# Exploring a nanobody's interface with a DUF600 protein

The starting design is a 113-residue nanobody that sits against a helix and a neighboring strand of its target, a DUF600 domain-containing protein from Eubacteriales. None of these binders has been made or assayed; structures and outcomes alike are computed.

Target sequence: MYNITQEMKNKIQEMDEKIFKQWDYLKKAIPRIIHWSKKNNCKIYNIECVAQFGMSVDIYIFYKTDKELNIYKESNIIDLTKEAVMNILTEIGYVEEFNDKVRFSFDSDENVQRKYLGNYGLRLHDD

Starting nanobody, numbered sequentially rather than by an antibody scheme: DVQLQASGGGSVQAGGSLRLSCVASQNISDGNPAGWYRQVPGSQRERVALILNGVAIYAGSVEGRFTISRDNAKNSIYLQMNNLKPEDSAVYYCRAYLNGDYWGQGTQVTVSS

This is the structural model for those sequences.
């Protein structure tokens, strides 16, 4: 029979609450990121976030077309987008509460449709 | 509307098995946390298992006996419980992040010696 202390139970509860709270921040960030992208003429078609137990997060940004993706990759738009995301996460308090361990991936909806038949879950697992 | 619907509880003799199911009303994603918790009267809910991005963690008392899994195509989260013991008797609650942090209504598991 396993017995753990009340202190250990409290730490486990706190960890679990942080894991779920992480998503409250990410959910708030997404509309702000999309708004920024529209104002800056680099409209994001879709954002997917994949969290990890270490509180890091992978942020996948999808543009509508391969053409848009290629244009943005050849310009400073990718770097500006990363910077905007980190600024938004900082402004809403995510970085202070958790960390700045964010990894970015950029792709297109056209590629998801072509290679994964529209299944974003399969795309996210292939990375 | 109920956002998470738990089922599969029941009565079983020690050494037996049960499989709990939890169906979400919205799409679930591997990037969102999901788990199972349990509660006996007079105690706080305790973590049984949590899964995130394909990685599962377990309470020490159930490790090796219980397996959490999820099937995103069926919007479902499962708990396979093997080699059940009387101390596993509790109400089991699923929890998942959908468009917010939700709890299922609970399903009773009773293990008799």

The binder's CDR1 and CDR3 loops meet target Phe20 and Trp23, CDR2 gathers around target Phe53, and the framework reaches target Asp16. Each candidate is built on and compared with the template, the best design so far.

## 1. What does p.Asn32Tyr + p.Asn99Tyr do?

Predicted binding is much weaker. In the template, binder Asn32 rests on target Trp23, and binder Asn99 makes a backbone hydrogen bond to target Lys27. The candidate has no reliable placement, and neither tyrosine can be singled out.

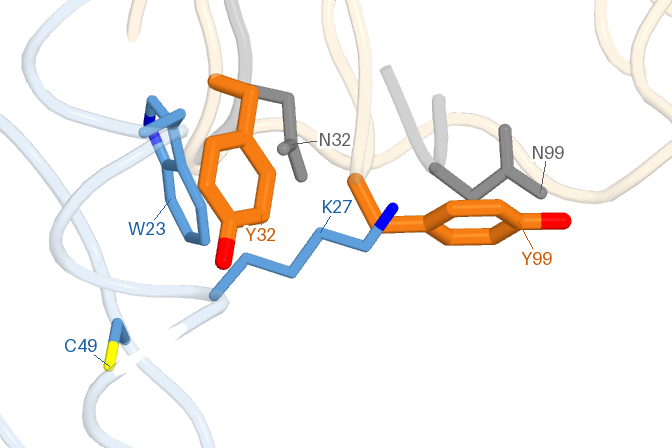
Mutations p.Asn32Tyr + p.Asn99Tyr on the template's pose, with old side chains gray, new ones orange, and target Trp23, Lys27 and Cys49 blue. Each close-up shows one of several predicted models, with close polar atoms joined by dashes; the description keeps to bonds found in a majority of the models.

## 2. How does p.Pro33Leu + p.Gly100Lys fare?

It ranks far lower, with no dependable binding geometry. Binder Pro33 nestles against target Ile19, Phe20 and Trp23, while binder Gly100 grazes target Lys27. Losing proline's rigidity or bringing two lysines together could be responsible.

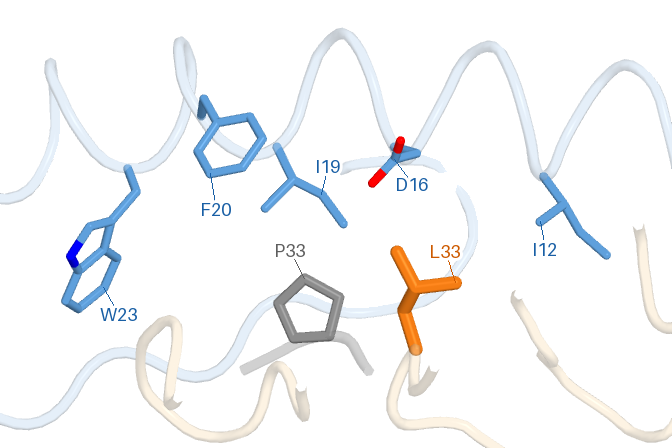
Mutation p.Pro33Leu beside target Ile19, Phe20 and Trp23.

## 3. What follows from p.Leu50Phe + p.Ala96Met?

The calculation strongly disfavors it and leaves its placement uncertain. Binder Leu50 touches target Phe20 and Phe53, whereas binder Ala96 hardly reaches the target. Either larger side chain might cause crowding.

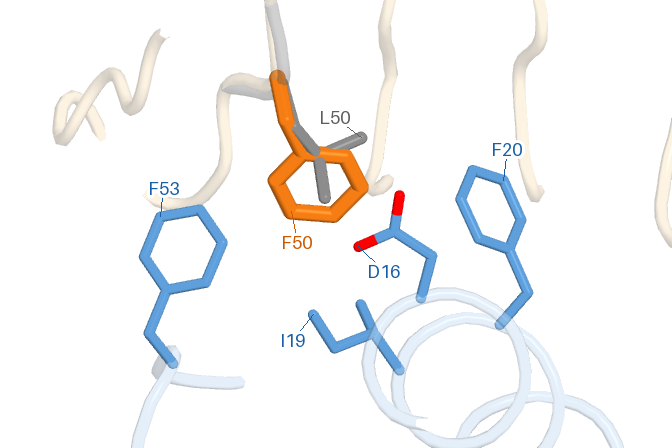
Mutation p.Leu50Phe overlaid near target Phe20 and Phe53.

## 4. What about p.Asn32Ile?

This is expected to reduce affinity greatly. Binder Asn32 lies against target Trp23, but isoleucine's contacts cannot be assigned. Its branching close to the backbone may disturb the loop.

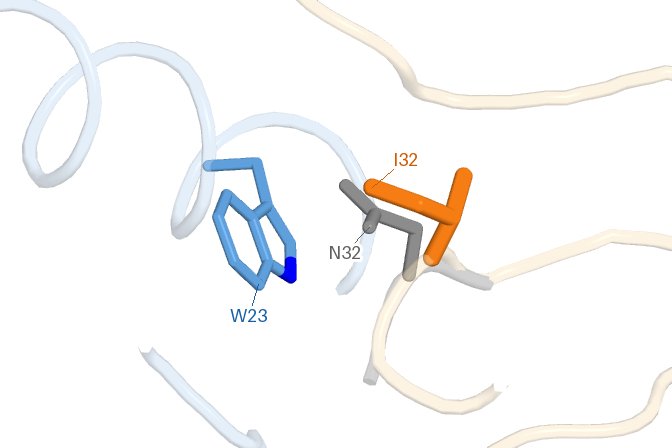
Mutation p.Asn32Ile overlaid near target Trp23.

## 5. What does p.Leu50Phe do alone?

It ranks far lower even without its earlier partner, and no clear pose emerges. The space beside target Phe20 and Phe53 probably suits leucine better than a rigid ring.

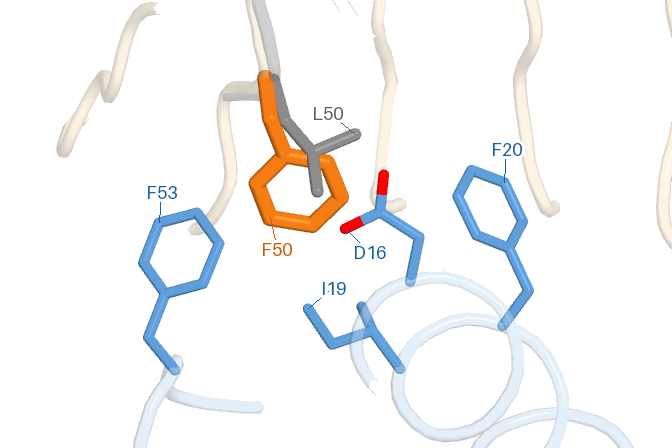
Mutation p.Leu50Phe superimposed beside target Ile19, Phe20 and Phe53.

## 6. How does p.Asn32His + p.Asp101Met compare?

Predicted binding is far weaker, and the pose is unresolved. Binder Asn32 contacts target Trp23; binder Asp101 touches target Phe20 near the like-charged Glu17. Methionine would remove that repulsion, but any benefit is hidden in this pair.

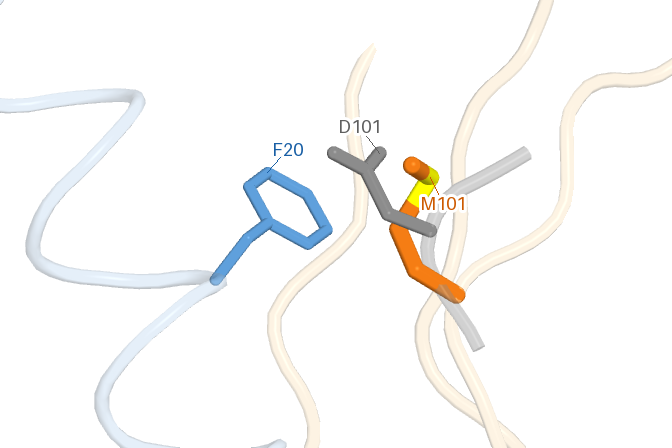
Mutation p.Asp101Met beside target Phe20.

## 7. What happens with p.Asp30Glu + p.Tyr97Trp?

The pair is heavily disfavored and cannot be placed reliably. Binder Asp30 has no lasting contact, but binder Tyr97 lies against target Phe20 and hydrogen-bonds to Asp24 and the Trp23 backbone. Losing tyrosine's hydroxyl is a plausible cause, though not an isolated one.

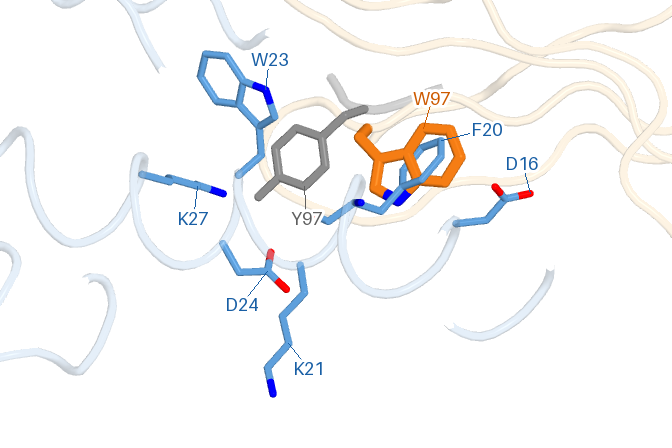
Mutation p.Tyr97Trp overlaid near target Phe20, Trp23 and Asp24.

## 8. Where does p.Leu50Val rank?

Far lower, without a trustworthy pose. Valine may be too short to reach target Phe20 and Phe53. Together with the phenylalanine result, this suggests that leucine's shape matters as well as its hydrophobicity.

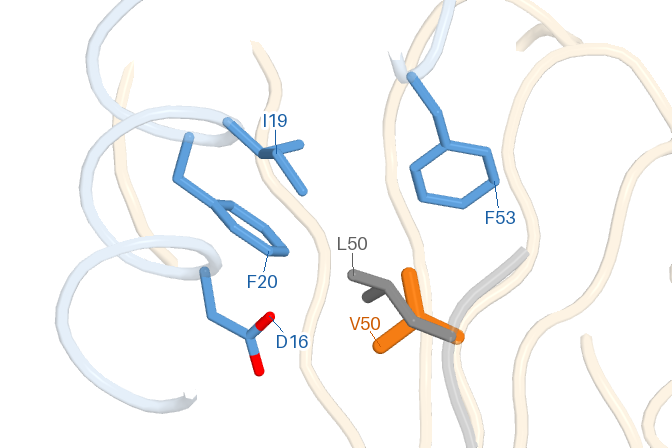
Mutation p.Leu50Val overlaid near target Phe20 and Phe53.

## 9. What comes of p.Asn32Ile + p.Pro33Tyr?

Expected affinity falls sharply. Both original residues touch target Trp23, and their replacements' contacts are uncertain. Since p.Asn32Ile alone is already strongly disfavored, this says little about tyrosine.

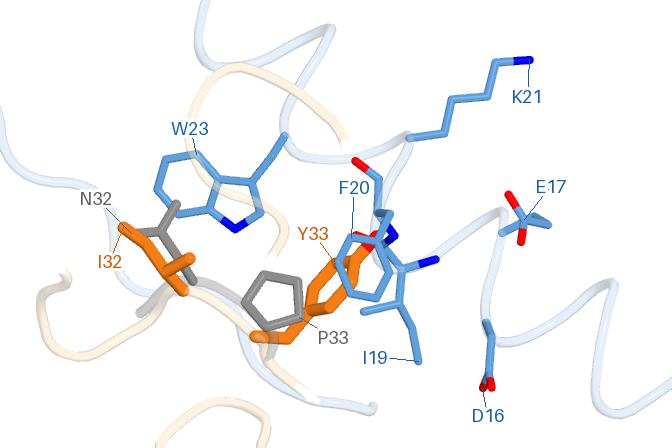
Mutations p.Asn32Ile + p.Pro33Tyr overlaid near target Ile19, Phe20 and Trp23.

## 10. What is the effect of p.Arg95Asn?

Predicted binding is much weaker, with no settled orientation. Binder Arg95 forms a salt bridge with target Glu17 and leans on Phe20. Short, neutral asparagine cannot supply the charge and probably lacks the reach.

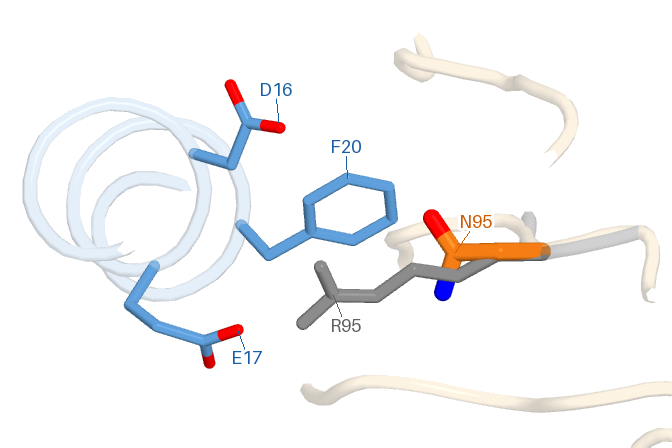
Mutation p.Arg95Asn overlaid near target Glu17 and Phe20.

## 11. How does p.Leu52Met + p.Val55Ile fare?

It ranks higher and becomes the template. Binder Met52 keeps leucine's contacts with target Ala51, Gln52 and Phe53 and adds Ile19, while binder Ile55 stays on target Phe53. Fuller hydrophobic packing may explain the gain, though neither mutation is isolated. Binder Asn53 gains a hydrogen bond to the target's Ala51 backbone, and binder Gly31 loses its backbone bond to target Trp23.

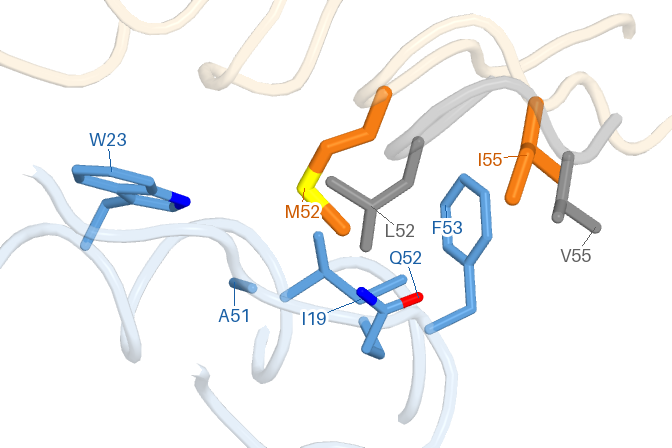
Mutations p.Leu52Met + p.Val55Ile beside target Ile19, Ala51, Gln52 and Phe53.

## 12. What does p.Asn32Ile do on this template?

Again it ranks far lower and lacks a credible pose. Binder Asn32 now only brushes target Trp23, so direct contact does not explain the drop; loop shape might.

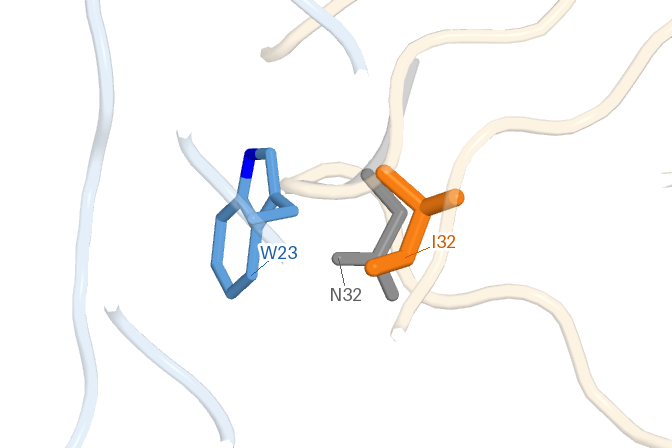
Mutation p.Asn32Ile superimposed beside target Trp23.

## 13. What about p.Gly31Gln?

It is expected to enhance affinity and is carried forward. Glycine scarcely meets target Trp23, whereas glutamine lies against both Trp23 and Leu124, probably covering previously unused surface. Target Lys27 gains contact with binder Tyr97 but loses its hydrogen bond to the binder's Asn99 backbone.

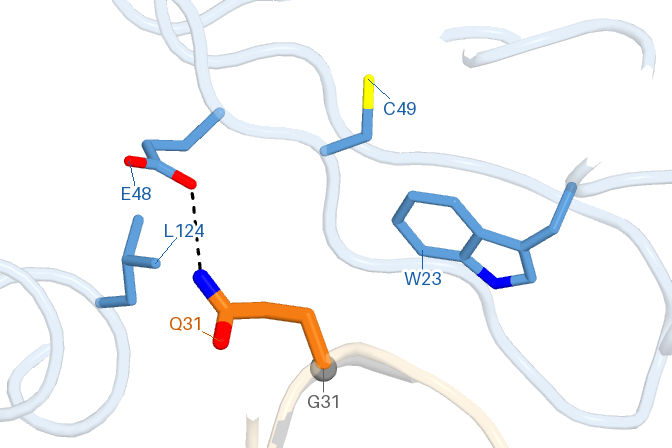
Mutation p.Gly31Gln beside target Trp23 and Leu124.

## 14. How does p.Asp30Asn compare?

Predicted binding is essentially unchanged, so the template stays. Binder Asp30 only skims target His125, and asparagine makes no persistent contact. The charge here seems to matter little.

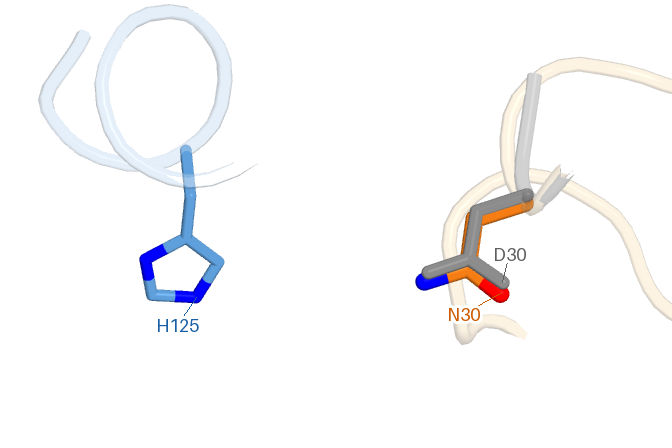
Mutation p.Asp30Asn with target His125.

## 15. What follows from p.Tyr97Ile?

The calculation strongly disfavors it and finds no convincing placement. Binder Tyr97 spans target Phe20, Trp23, Asp24 and Lys27. Isoleucine has neither its broad ring nor its hydrogen-bonding hydroxyl, which likely explains the loss.

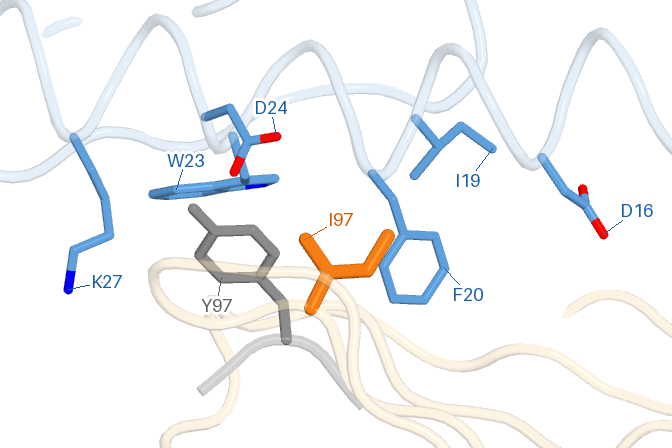
Mutation p.Tyr97Ile overlaid near target Phe20, Trp23, Asp24 and Lys27.

## 16. Where does p.Ile51Leu + p.Asn99Gly rank?

About level with the template, which is kept. Either residue at binder position 51 merely grazes target Phe53. Binder Gly99 restores the backbone hydrogen bond to target Lys27, but binder Tyr97 loses contact with that lysine, perhaps an even trade.

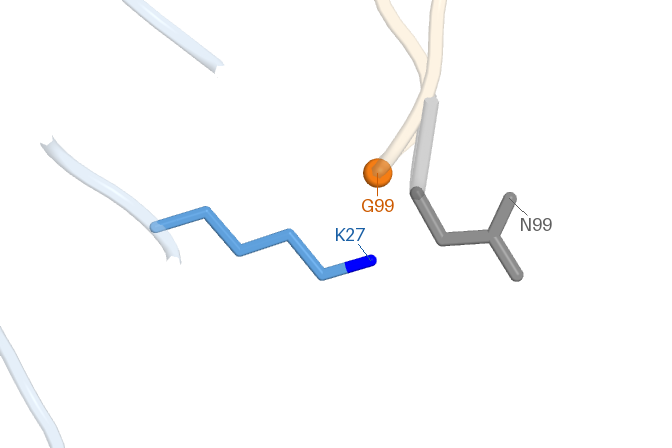
Mutation p.Asn99Gly beside target Lys27.

## 17. What happens with p.Asn32Trp + p.Met52Gln?

Expected affinity is about the same, and neither mutation is retained. Binder Trp32 rests against target Trp23 and Lys27, and the binder's Leu98 backbone hydrogen-bonds to that lysine. Binder Gln52 gives up contacts with target Ile19 and Gln52 for hydrogen bonds to Trp23 and the Ala51 backbone. Gains and losses may cancel, but position 32 can evidently hold a large residue here.

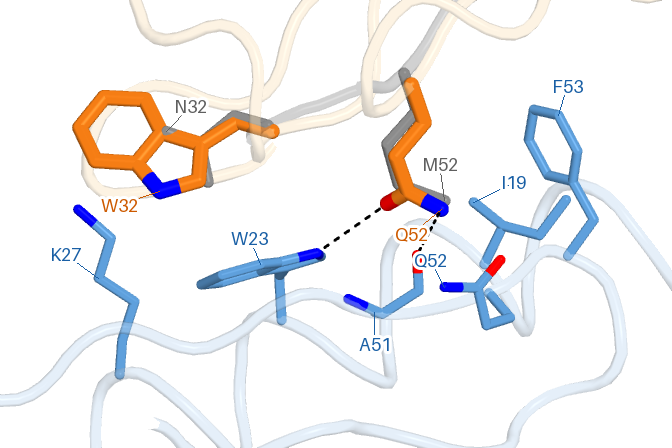
Mutations p.Asn32Trp + p.Met52Gln beside target Trp23, Lys27 and Ala51.

## 18. What comes of p.Asn32Met + p.Tyr97Val?

Predicted binding is far weaker. Binder Met32 reaches target Trp23 and Lys27, but binder Val97 keeps only the contacts with target Phe20 and Trp23, without tyrosine's hydrogen bonds. Binder Leu50 and Ile57 also lose target Phe53. Candidate 15 points to tyrosine's removal as the likelier cause.

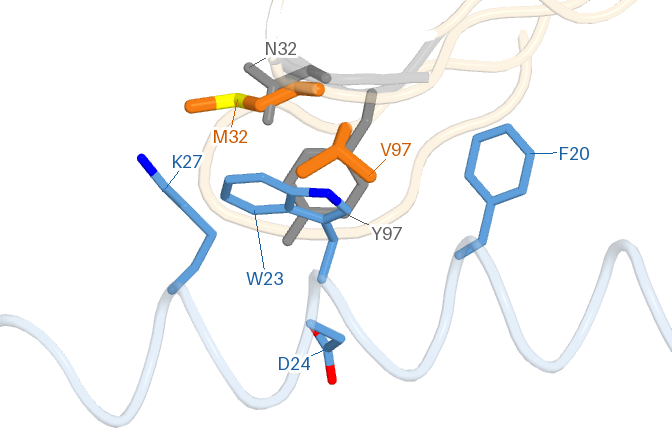
Mutations p.Asn32Met + p.Tyr97Val beside target Phe20, Trp23, Asp24 and Lys27.

## 19. What is the effect of p.Pro33Met?

It ranks far lower, with its position on the target undetermined. Proline's compact ring fits against target Ile19, Phe20 and Trp23 and may also brace CDR1, which flexible methionine is unlikely to do.

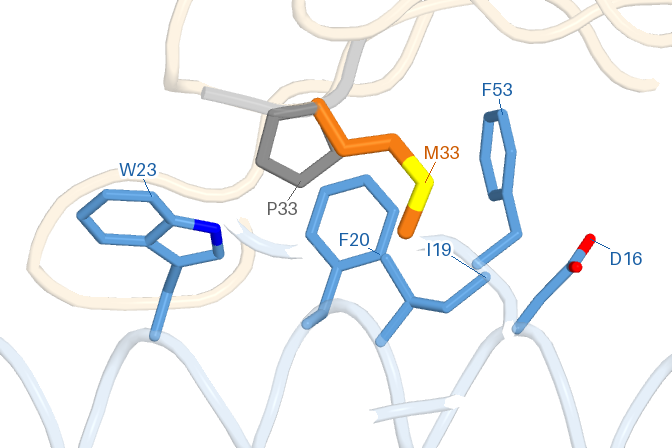
Mutation p.Pro33Met overlaid near target Ile19, Phe20 and Trp23.

## Which design ranks highest?

Candidate 13 is the overall best, carrying p.Gly31Gln + p.Leu52Met + p.Val55Ile. It ranks far above the starting design, and its interface is predicted with confidence.

Final sequence: DVQLQASGGGSVQAGGSLRLSCVASQNISDQNPAGWYRQVPGSQRERVALIMNGIAIYAGSVEGRFTISRDNAKNSIYLQMNNLKPEDSAVYYCRAYLNGDYWGQGTQVTVSS

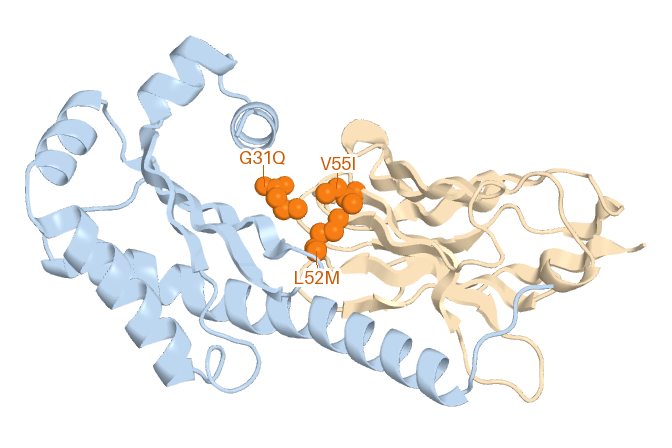
The final complex, with the target pale blue, the binder pale orange and the side chains of p.Gly31Gln + p.Leu52Met + p.Val55Ile as orange spheres.

## What does this target want from a binder?

The predictions favor close coverage of the hydrophobic surface formed by target Ile19, Phe20, Trp23 and Phe53. On the binder, that means compact Pro33, leucine at position 50, and Tyr97 with its ring and hydroxyl. Binder Arg47 and Arg95 supply positive charges for target Asp16 and Glu17, and binder Tyr37 adds a hydrogen bond, though only Arg95 among these three is probed.

Around that core, the calculation favors longer reach from the binder: Gln31 toward target Trp23 and Leu124, and hydrophobic Met52 with Ile55 around target Phe53. It disfavors resizing binder Leu50, replacing Pro33, shortening and neutralizing Arg95, exchanging Tyr97 for an aliphatic residue, or placing isoleucine at position 32.